Nanobody design against the flagellar assembly factor FliW

A phenylalanine in a loop of the bacterial flagellar assembly factor FliW offered a broad aromatic face in a site otherwise rich in charged side chains. The site also took in the strand following that loop, an arginine in a helix, and a second, largely acidic loop. Every structure and outcome described here was computed, so the effects on binding, however reasonable they look, are predictions and were never measured.

The target sequence: MNTATVKNIAPSTGFDTTRFGRLEVTEDRVISFVQGMPGFERLKRFILIDHDQEGVFKWLQAVDDPAVAFLLTDPTSFKPGYTVPIRKGEIEGLGAENADSLITLVMVCVSQGAKQLSLNLKGPVVFNADNMRAVQCVIDRDDYPSNFPVKI

The starting nanobody: QVQLQESGGGLVQAGGSLRLSCAASGGITSRNVMGWFRQAPGKEREFVAASDESRGIKYYADSVRGRFTISRDNAKNTVYLEMNSLKPEDTAVYYCAAARKPSSLLRGSEAWDFWGQGTQVTVSS

A model of the two together, with the target as the first chain:
Amino acid sequence: MNTATVKNIAPSTGFDTTRFGRLEVTEDRVISFVQGMPGFERLKRFILIDHDQEGVFKWLQAVDDPAVAFLLTDPTSFKPGYTVPIRKGEIEGLGAENADSLITLVMVCVSQGAKQLSLNLKGPVVFNADNMRAVQCVIDRDDYPSNFPVKI
Amino acid sequence: QVQLQESGGGLVQAGGSLRLSCAASGGITSRNVMGWFRQAPGKEREFVAASDESRGIKYYADSVRGRFTISRDNAKNTVYLEMNSLKPEDTAVYYCAAARKPSSLLRGSEAWDFWGQGTQVTVSS
């Protein structure tokens, strides 16, 4: 039975992924990178998908490339007190007045055999959840390693 | 106690359409993920579709891409599967399922906490 419903067809984006099959997401969930990430400059539209039921790990899946996704996590789960020394220009580029409303995730590198994880604390991904803009920062300080080891 | 009750199954000719419904009760809310699996005779249970309302994401198996649509009515606490362009290969028992938390692992049956009893869909040539 082909019954028309009152619910309009909400603006949505459909796309394929190699890991998750076909996805359809509402447009307000699409994350726009202000500048493309190094090595992936043409990919600016992404979505977040929880990896595990506890939400510890998340996939940042490219909308425009089925094969590209990055594994992310909240760095404070593994290094309490982690903060991003975000610059005023980066805050303004994200469309925020200050850092208080921003959310930080970091990329996770999984070693062969899955016995070791490391976090890229040097290159956090910072999100403005109010407008879904994101940027990958680069922190040029010795106490922000790109391969911070974590225990699982 | 969580209960999932499927309805809307039946016999339909190839090319036809059906709409399955699954009414949820006992603590299922819009924060839970709901979805559909199916099991054809002689085959393992396979993922069909899922709706994660809190994240605004719908997931579809490649085999149903473009033919099936999952939707949800939060006021009725009901999830639907609209099945169009049905093929004999779609013949199966269809199971409604719910998960407490969202996860990309939802394509596997082990990620789902609650299951309905199933409804038969038969597509004749």

Residues are numbered sequentially along each chain, without an antibody numbering scheme. In the starting model, the nanobody's CDR2 and the framework just after it ran alongside the target strand from R22 to T26, pairing with it through backbone hydrogen bonds. CDR3 lay against target F20 and the stretch from D50 to E54. A script chose the changes, and each candidate was built on and compared with the best design so far, called the template.

Candidate 1. The change L105I, in CDR3, gave a design expected to be a far weaker binder. The leucine had rested against target H51, and with isoleucine the model found no reliable placement for the nanobody. The two side chains are equal in size, but isoleucine branches next to the backbone, which may have disturbed the shape of the loop. The starting design remained the template.

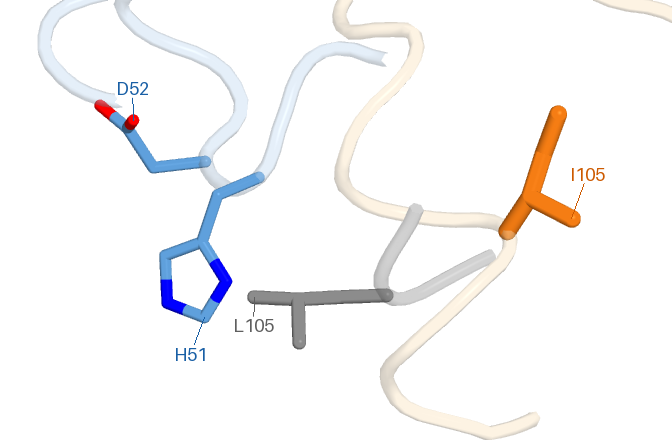
L105I near target H51 and D52, with the variant laid onto the earlier pose, the old side chain gray, the new one orange and target residues blue. These views use one predicted model apiece and draw its polar contacts as dashes; some don't hold up in repeat predictions, and the text doesn't count them.

Candidate 2. Together, P102A and R107L in CDR3 were predicted to stabilize the complex. Position 102 only grazed target D50, D52 and Q53, both before and after. R107 had hydrogen-bonded to the backbone of target F20, whereas L107 packed against that residue, a natural pairing of nonpolar side chains. Meanwhile, binder S104 lost a hydrogen bond to the target D50 backbone, and L105 eased away from target H51. The leucine's new packing was a plausible source of the gain, but neither change was tested alone. Both were carried forward in the new template.

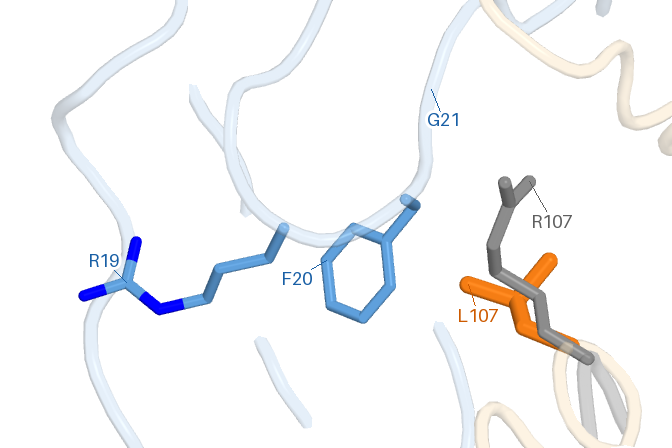
R107L beside target R19, F20 and G21.

Candidate 3. With K101H, also in CDR3, the nanobody was about as likely to bind as the template, by the model. Lysine and histidine both lay against target Q53, so this contact seemed to accept either a flexible charged chain or a compact ring. The template kept K101.

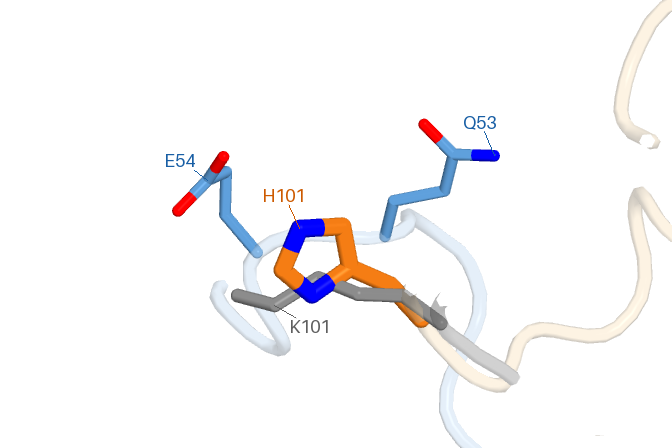
K101H beside target Q53 and E54.

Candidate 4. K58V, in CDR2, was predicted to destabilize the complex. The lysine had made a backbone hydrogen bond with target E24 and also lain along its side chain. Valine preserved the hydrogen bond but lost the packing, although binder Y60 now touched E24. Valine generally suits a strand, but here it was probably too short, and it also removed a positive charge from beside an acidic residue. The change was dropped.

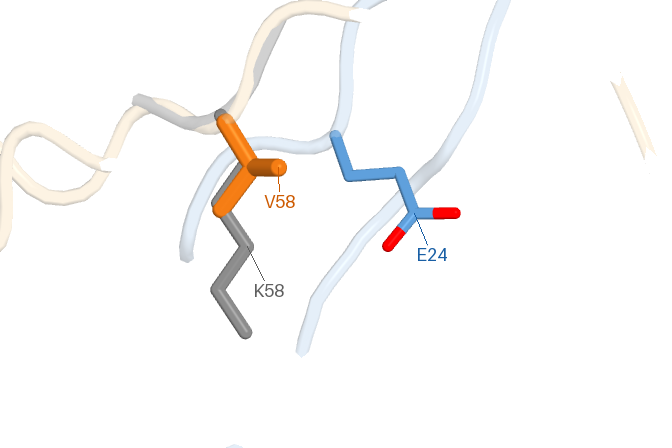
K58V next to target E24.

Candidate 5. Changing the neighbouring CDR2 residue, Y59L, made binding much less likely, by the model. The tyrosine had packed against target L23, and the leucine variant could not be docked with confidence. Leucine is hydrophobic too, so the result suggested that the tyrosine's flat shape, reach or hydroxyl mattered beyond simple greasiness. The template was unchanged.

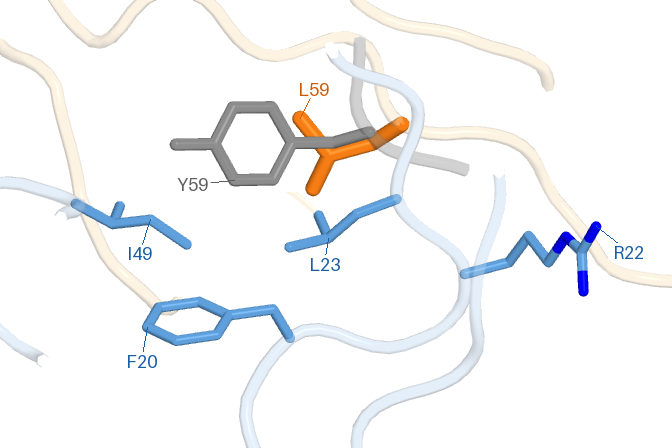
Y59L among target F20, R22, L23 and I49.

Candidate 6. A far weaker binder was expected from G56D in CDR2. The glycine had formed a backbone hydrogen bond with target T26, at one end of the paired strands, and aspartate left the model without a trustworthy complex. Glycine can adopt backbone angles that strain other residues and takes up very little room, and either property may have been needed here. G56 stayed.

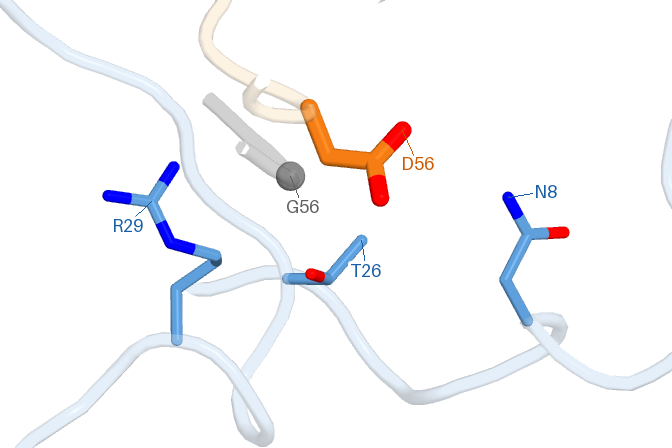
G56D with target N8, T26 and R29.

Candidate 7. The CDR3 pair S104H and L105I was predicted to destabilize the complex severely. S104 had packed on target F20 and hydrogen-bonded to the backbones of D50 and H51, while histidine merely brushed D50 and D52. I105 reached F20, but binder L107 lost its hold on that residue and S103 came away from target D52. A bulky ring in the serine's place may have forced the loop to rearrange. However, L105I had already done badly alone, so the histidine's share was unclear. Neither change was kept.

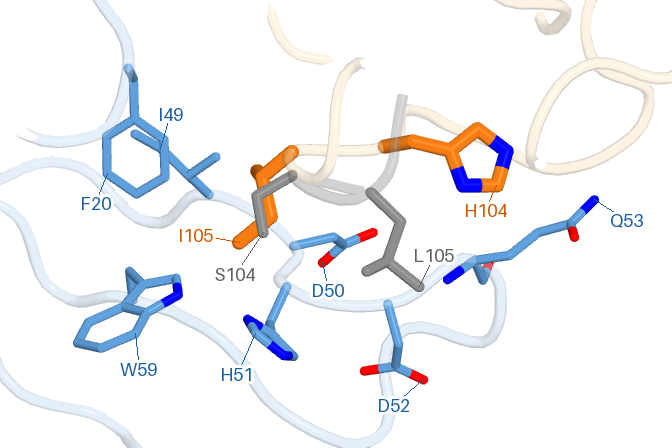
S104H and L105I near target F20 and D50 to Q53, with the old binder laid onto the new pose.

Candidate 8. The design carrying S109P in CDR3 was expected to be a stronger binder. Neither serine nor proline made a lasting contact with the target, so the contacts did not explain the gain. Proline restricts the backbone and may have helped hold the loop in a shape suited to the site. This candidate became the template.

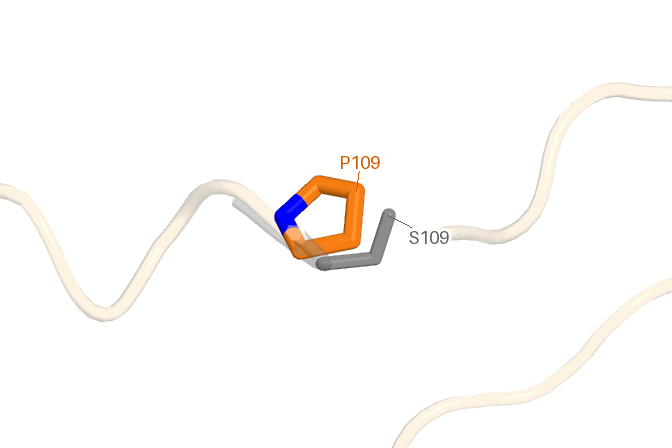
S109P, with no target residue close enough to be drawn.

Candidate 9. By the model, Y59W in CDR2 combined with L105F in CDR3 left the nanobody far less likely to bind. In the template, Y59 sat against target L23 and I49, while L105 lightly touched H51 and D52. No convincing pose emerged with the larger rings. Either could have crowded the interface or distorted its loop, and their effects could not be separated. Both were discarded.

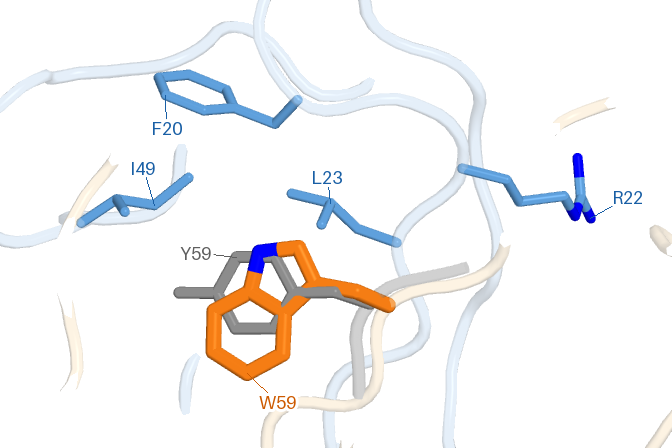
Y59W among target F20, R22, L23 and I49.

Candidate 10. S104A in CDR3 was predicted to be strongly destabilizing. The serine had packed on target F20, paired its backbone with those of D50 and H51, and hydrogen-bonded through its side chain to the H51 backbone. With alanine, the model could not settle on a binding position. Since alanine is serine without the hydroxyl, that small polar group probably helped anchor CDR3. The template retained S104.

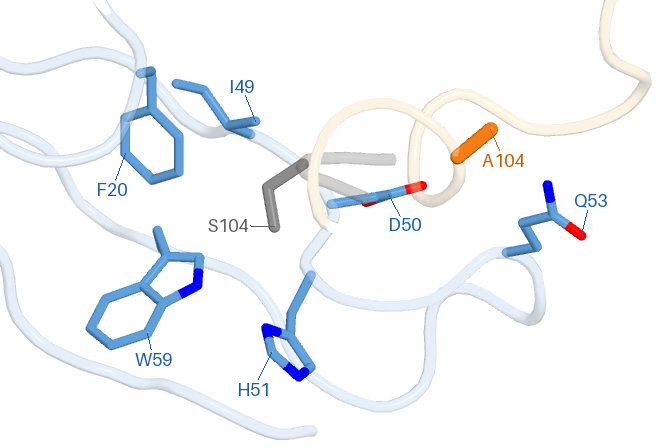
S104A near target F20, D50 and H51, with the variant laid onto the earlier pose.

Candidate 11. I57W, in CDR2, yielded what was expected to be a much weaker binder. The isoleucine had packed against target V25 within the strand pairing, and the tryptophan variant had no dependable pose. A large, rigid ring system may not have fitted where the two backbones had to stay close. The change was not adopted.

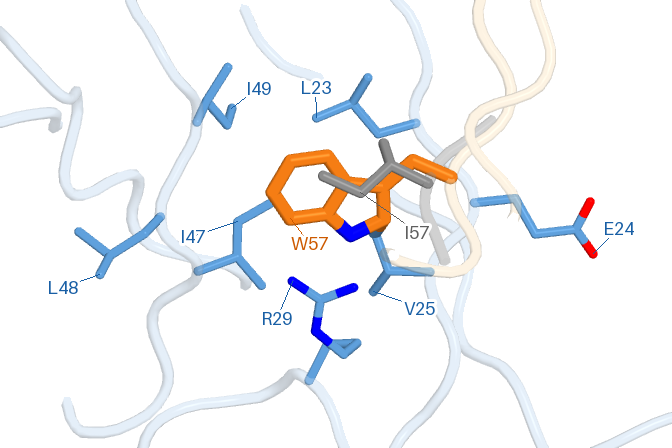
I57W near target L23, V25, R29 and I49.

Candidate 12. L105I, made alone on the current template, was predicted to destabilize the complex greatly. Here the CDR3 leucine only skimmed target H51 and D52, and isoleucine had no consistent target contact. So small a loss hardly explained so large an effect. As in candidate 1, the leucine may have mattered mainly for the conformation of its loop, and it was retained.

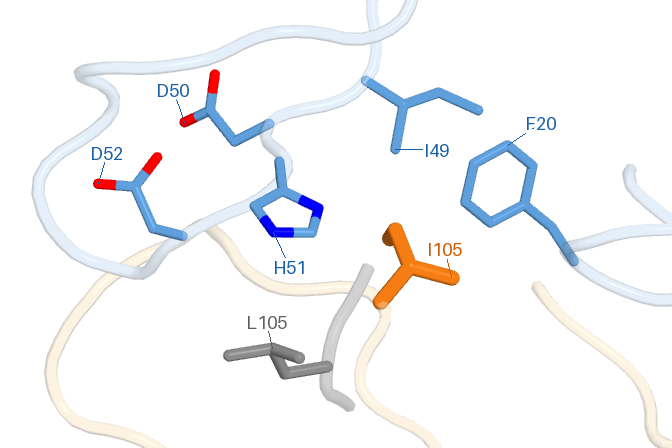
L105I near target F20, H51 and D52.

Candidate 13. The combination of R55L in CDR2 and S103Y in CDR3 was much less likely to bind, by the model. R55 had formed a salt bridge with target D50 and a hydrogen bond from its backbone to R29, while S103 had nestled against D52 and Q53. The variant could not be placed reliably. Leucine may have been ill suited to such charged surroundings, or tyrosine too bulky for the serine's space, but the pair did not show which. The template stood.

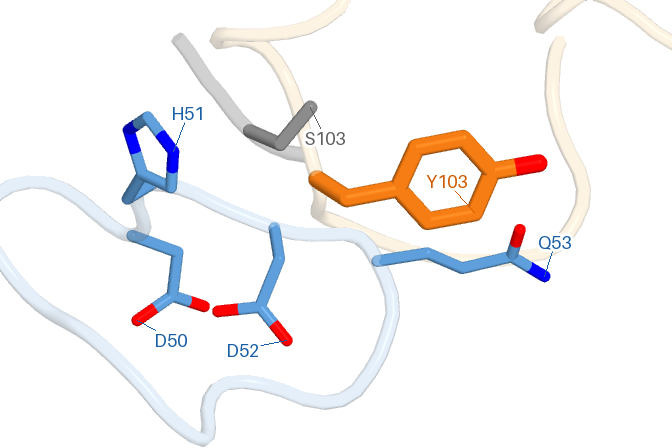
S103Y beside target D50, H51, D52 and Q53.

Candidate 14. With S104G in CDR3, the nanobody was expected to be a weaker binder. Glycine kept the backbone hydrogen bond with target D50 but gave up the packing on F20 and the bonds to H51. This again pointed to a role for the serine side chain. The loss was milder than with alanine, perhaps because glycine's flexibility let the backbone adjust. Serine stayed in the template.

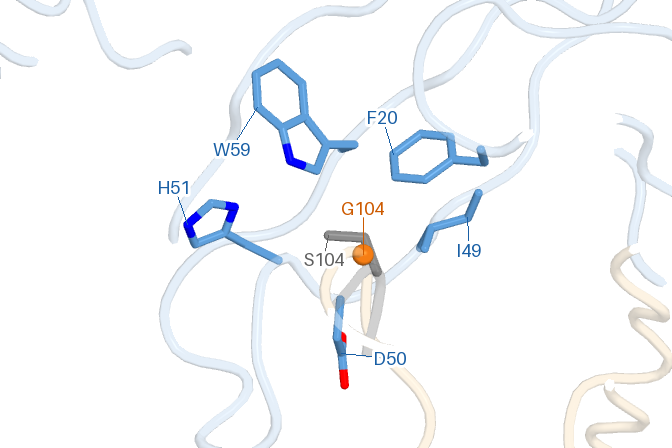
S104G near target F20, D50 and H51.

Candidate 15. The model predicted that Y59R in CDR2 would destabilize the complex sharply. Arginine still touched target L23 but lost the tyrosine's contact with I49, and the nanobody shifted on the target. Over in CDR3, S104 lost its packing on target F20 and hydrogen bonds to D50 and H51. A flexible, charged chain was probably a poor match for this nonpolar patch, and the tyrosine seemed to help position both loops. The change was set aside.

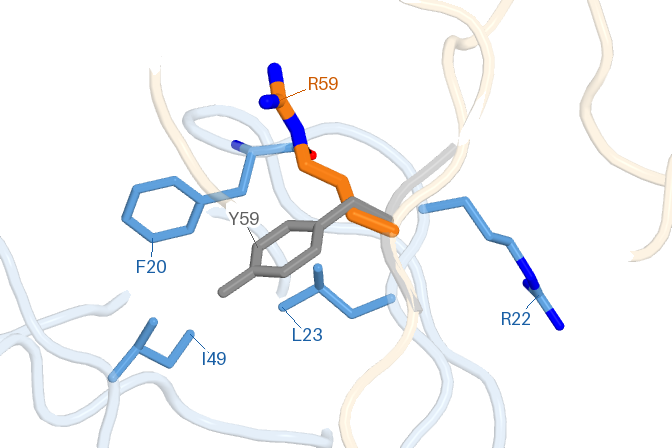
Y59R among target F20, R22, L23 and I49.

Candidate 16. R55H, in CDR2, made the nanobody more likely to bind, by the model. The arginine's salt bridge with target D50 and its backbone hydrogen bond to R29 gave way to only glancing contact with both. These losses did not account for an improvement. Possibly a shorter, mostly neutral side chain sat more easily near the positive R29, and the salt bridge had been worth little. H55 was carried into the new template.

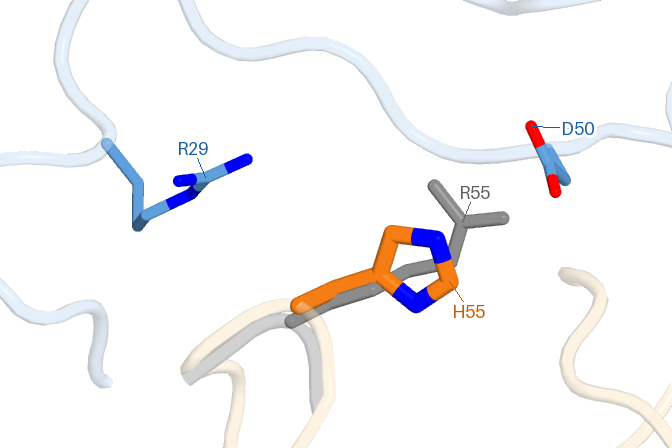
R55H with target R29 and D50.

Candidate 17. Pairing Y59R in CDR2 with A102S in CDR3 gave a design expected to be a far weaker binder. Y59 had packed on target L23, and A102 had only just reached D50, D52 and Q53. The model produced no credible pose for the variant. Y59R had been very damaging alone and was the likelier cause, leaving the effect of A102S unknown. Neither entered the template.

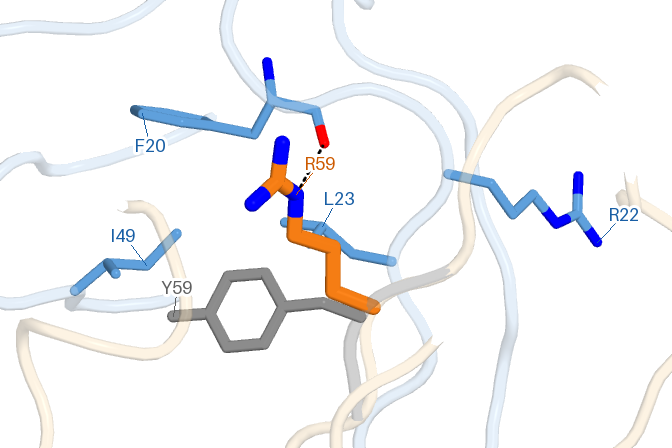
Y59R near target F20, R22, L23 and I49.

Candidate 18. Y59H in CDR2 was predicted to destabilize the complex heavily. Where tyrosine had rested on target L23, histidine gave no well-defined binding position. Histidine keeps a flat ring but is smaller and more polar. Taken with the leucine and arginine results, this suggested that the patch needed a ring of tyrosine's size and character. The template kept Y59.

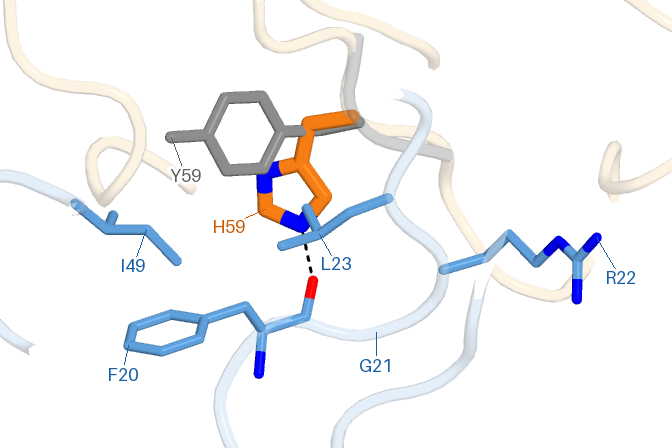
Y59H among target F20, G21, R22, L23 and I49.

The best design overall was candidate 16, which carried R55H, P102A, R107L and S109P. It was expected to be a far stronger binder than the starting nanobody, and its interface was modelled with confidence.

The final sequence: QVQLQESGGGLVQAGGSLRLSCAASGGITSRNVMGWFRQAPGKEREFVAASDESHGIKYYADSVRGRFTISRDNAKNTVYLEMNSLKPEDTAVYYCAAARKASSLLLGPEAWDFWGQGTQVTVSS

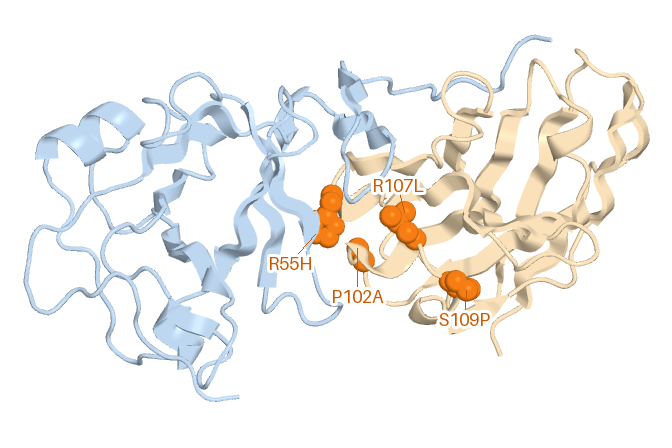
The whole final complex, with the target pale blue, the binder pale orange and the side chains that differ from the start shown as orange spheres.

The predictions favored a binder that paired with the target's strand, with binder G56, K58 and Y60 making backbone hydrogen bonds to target T26, E24 and R22. Along this stretch they favored glycine at 56, a medium-sized hydrophobic side chain at 57 against target V25, a long lysine at 58 along E24, and tyrosine at 59 on L23. Binder R65 added a salt bridge with target D16, though it was never varied. At 55, histidine was preferred to arginine despite the lost salt bridge.

In CDR3, the predictions favored serine at 104, small enough to sit against target F20 and able to hydrogen-bond to the H51 backbone. The best design also had leucine at 107 on F20, which arrived together with alanine at 102, and a small serine at 103 against target D52 and Q53. Lysine at 101 met target Q53 and E54, although histidine did about as well. Leucine at 105 and proline at 109 were favored with little or no target contact, probably for the shape of the loop. The predictions argued against acidic bulk at 56, a large ring at 57, a short side chain at 58, isoleucine at 105, and every replacement tried for Y59 or S104.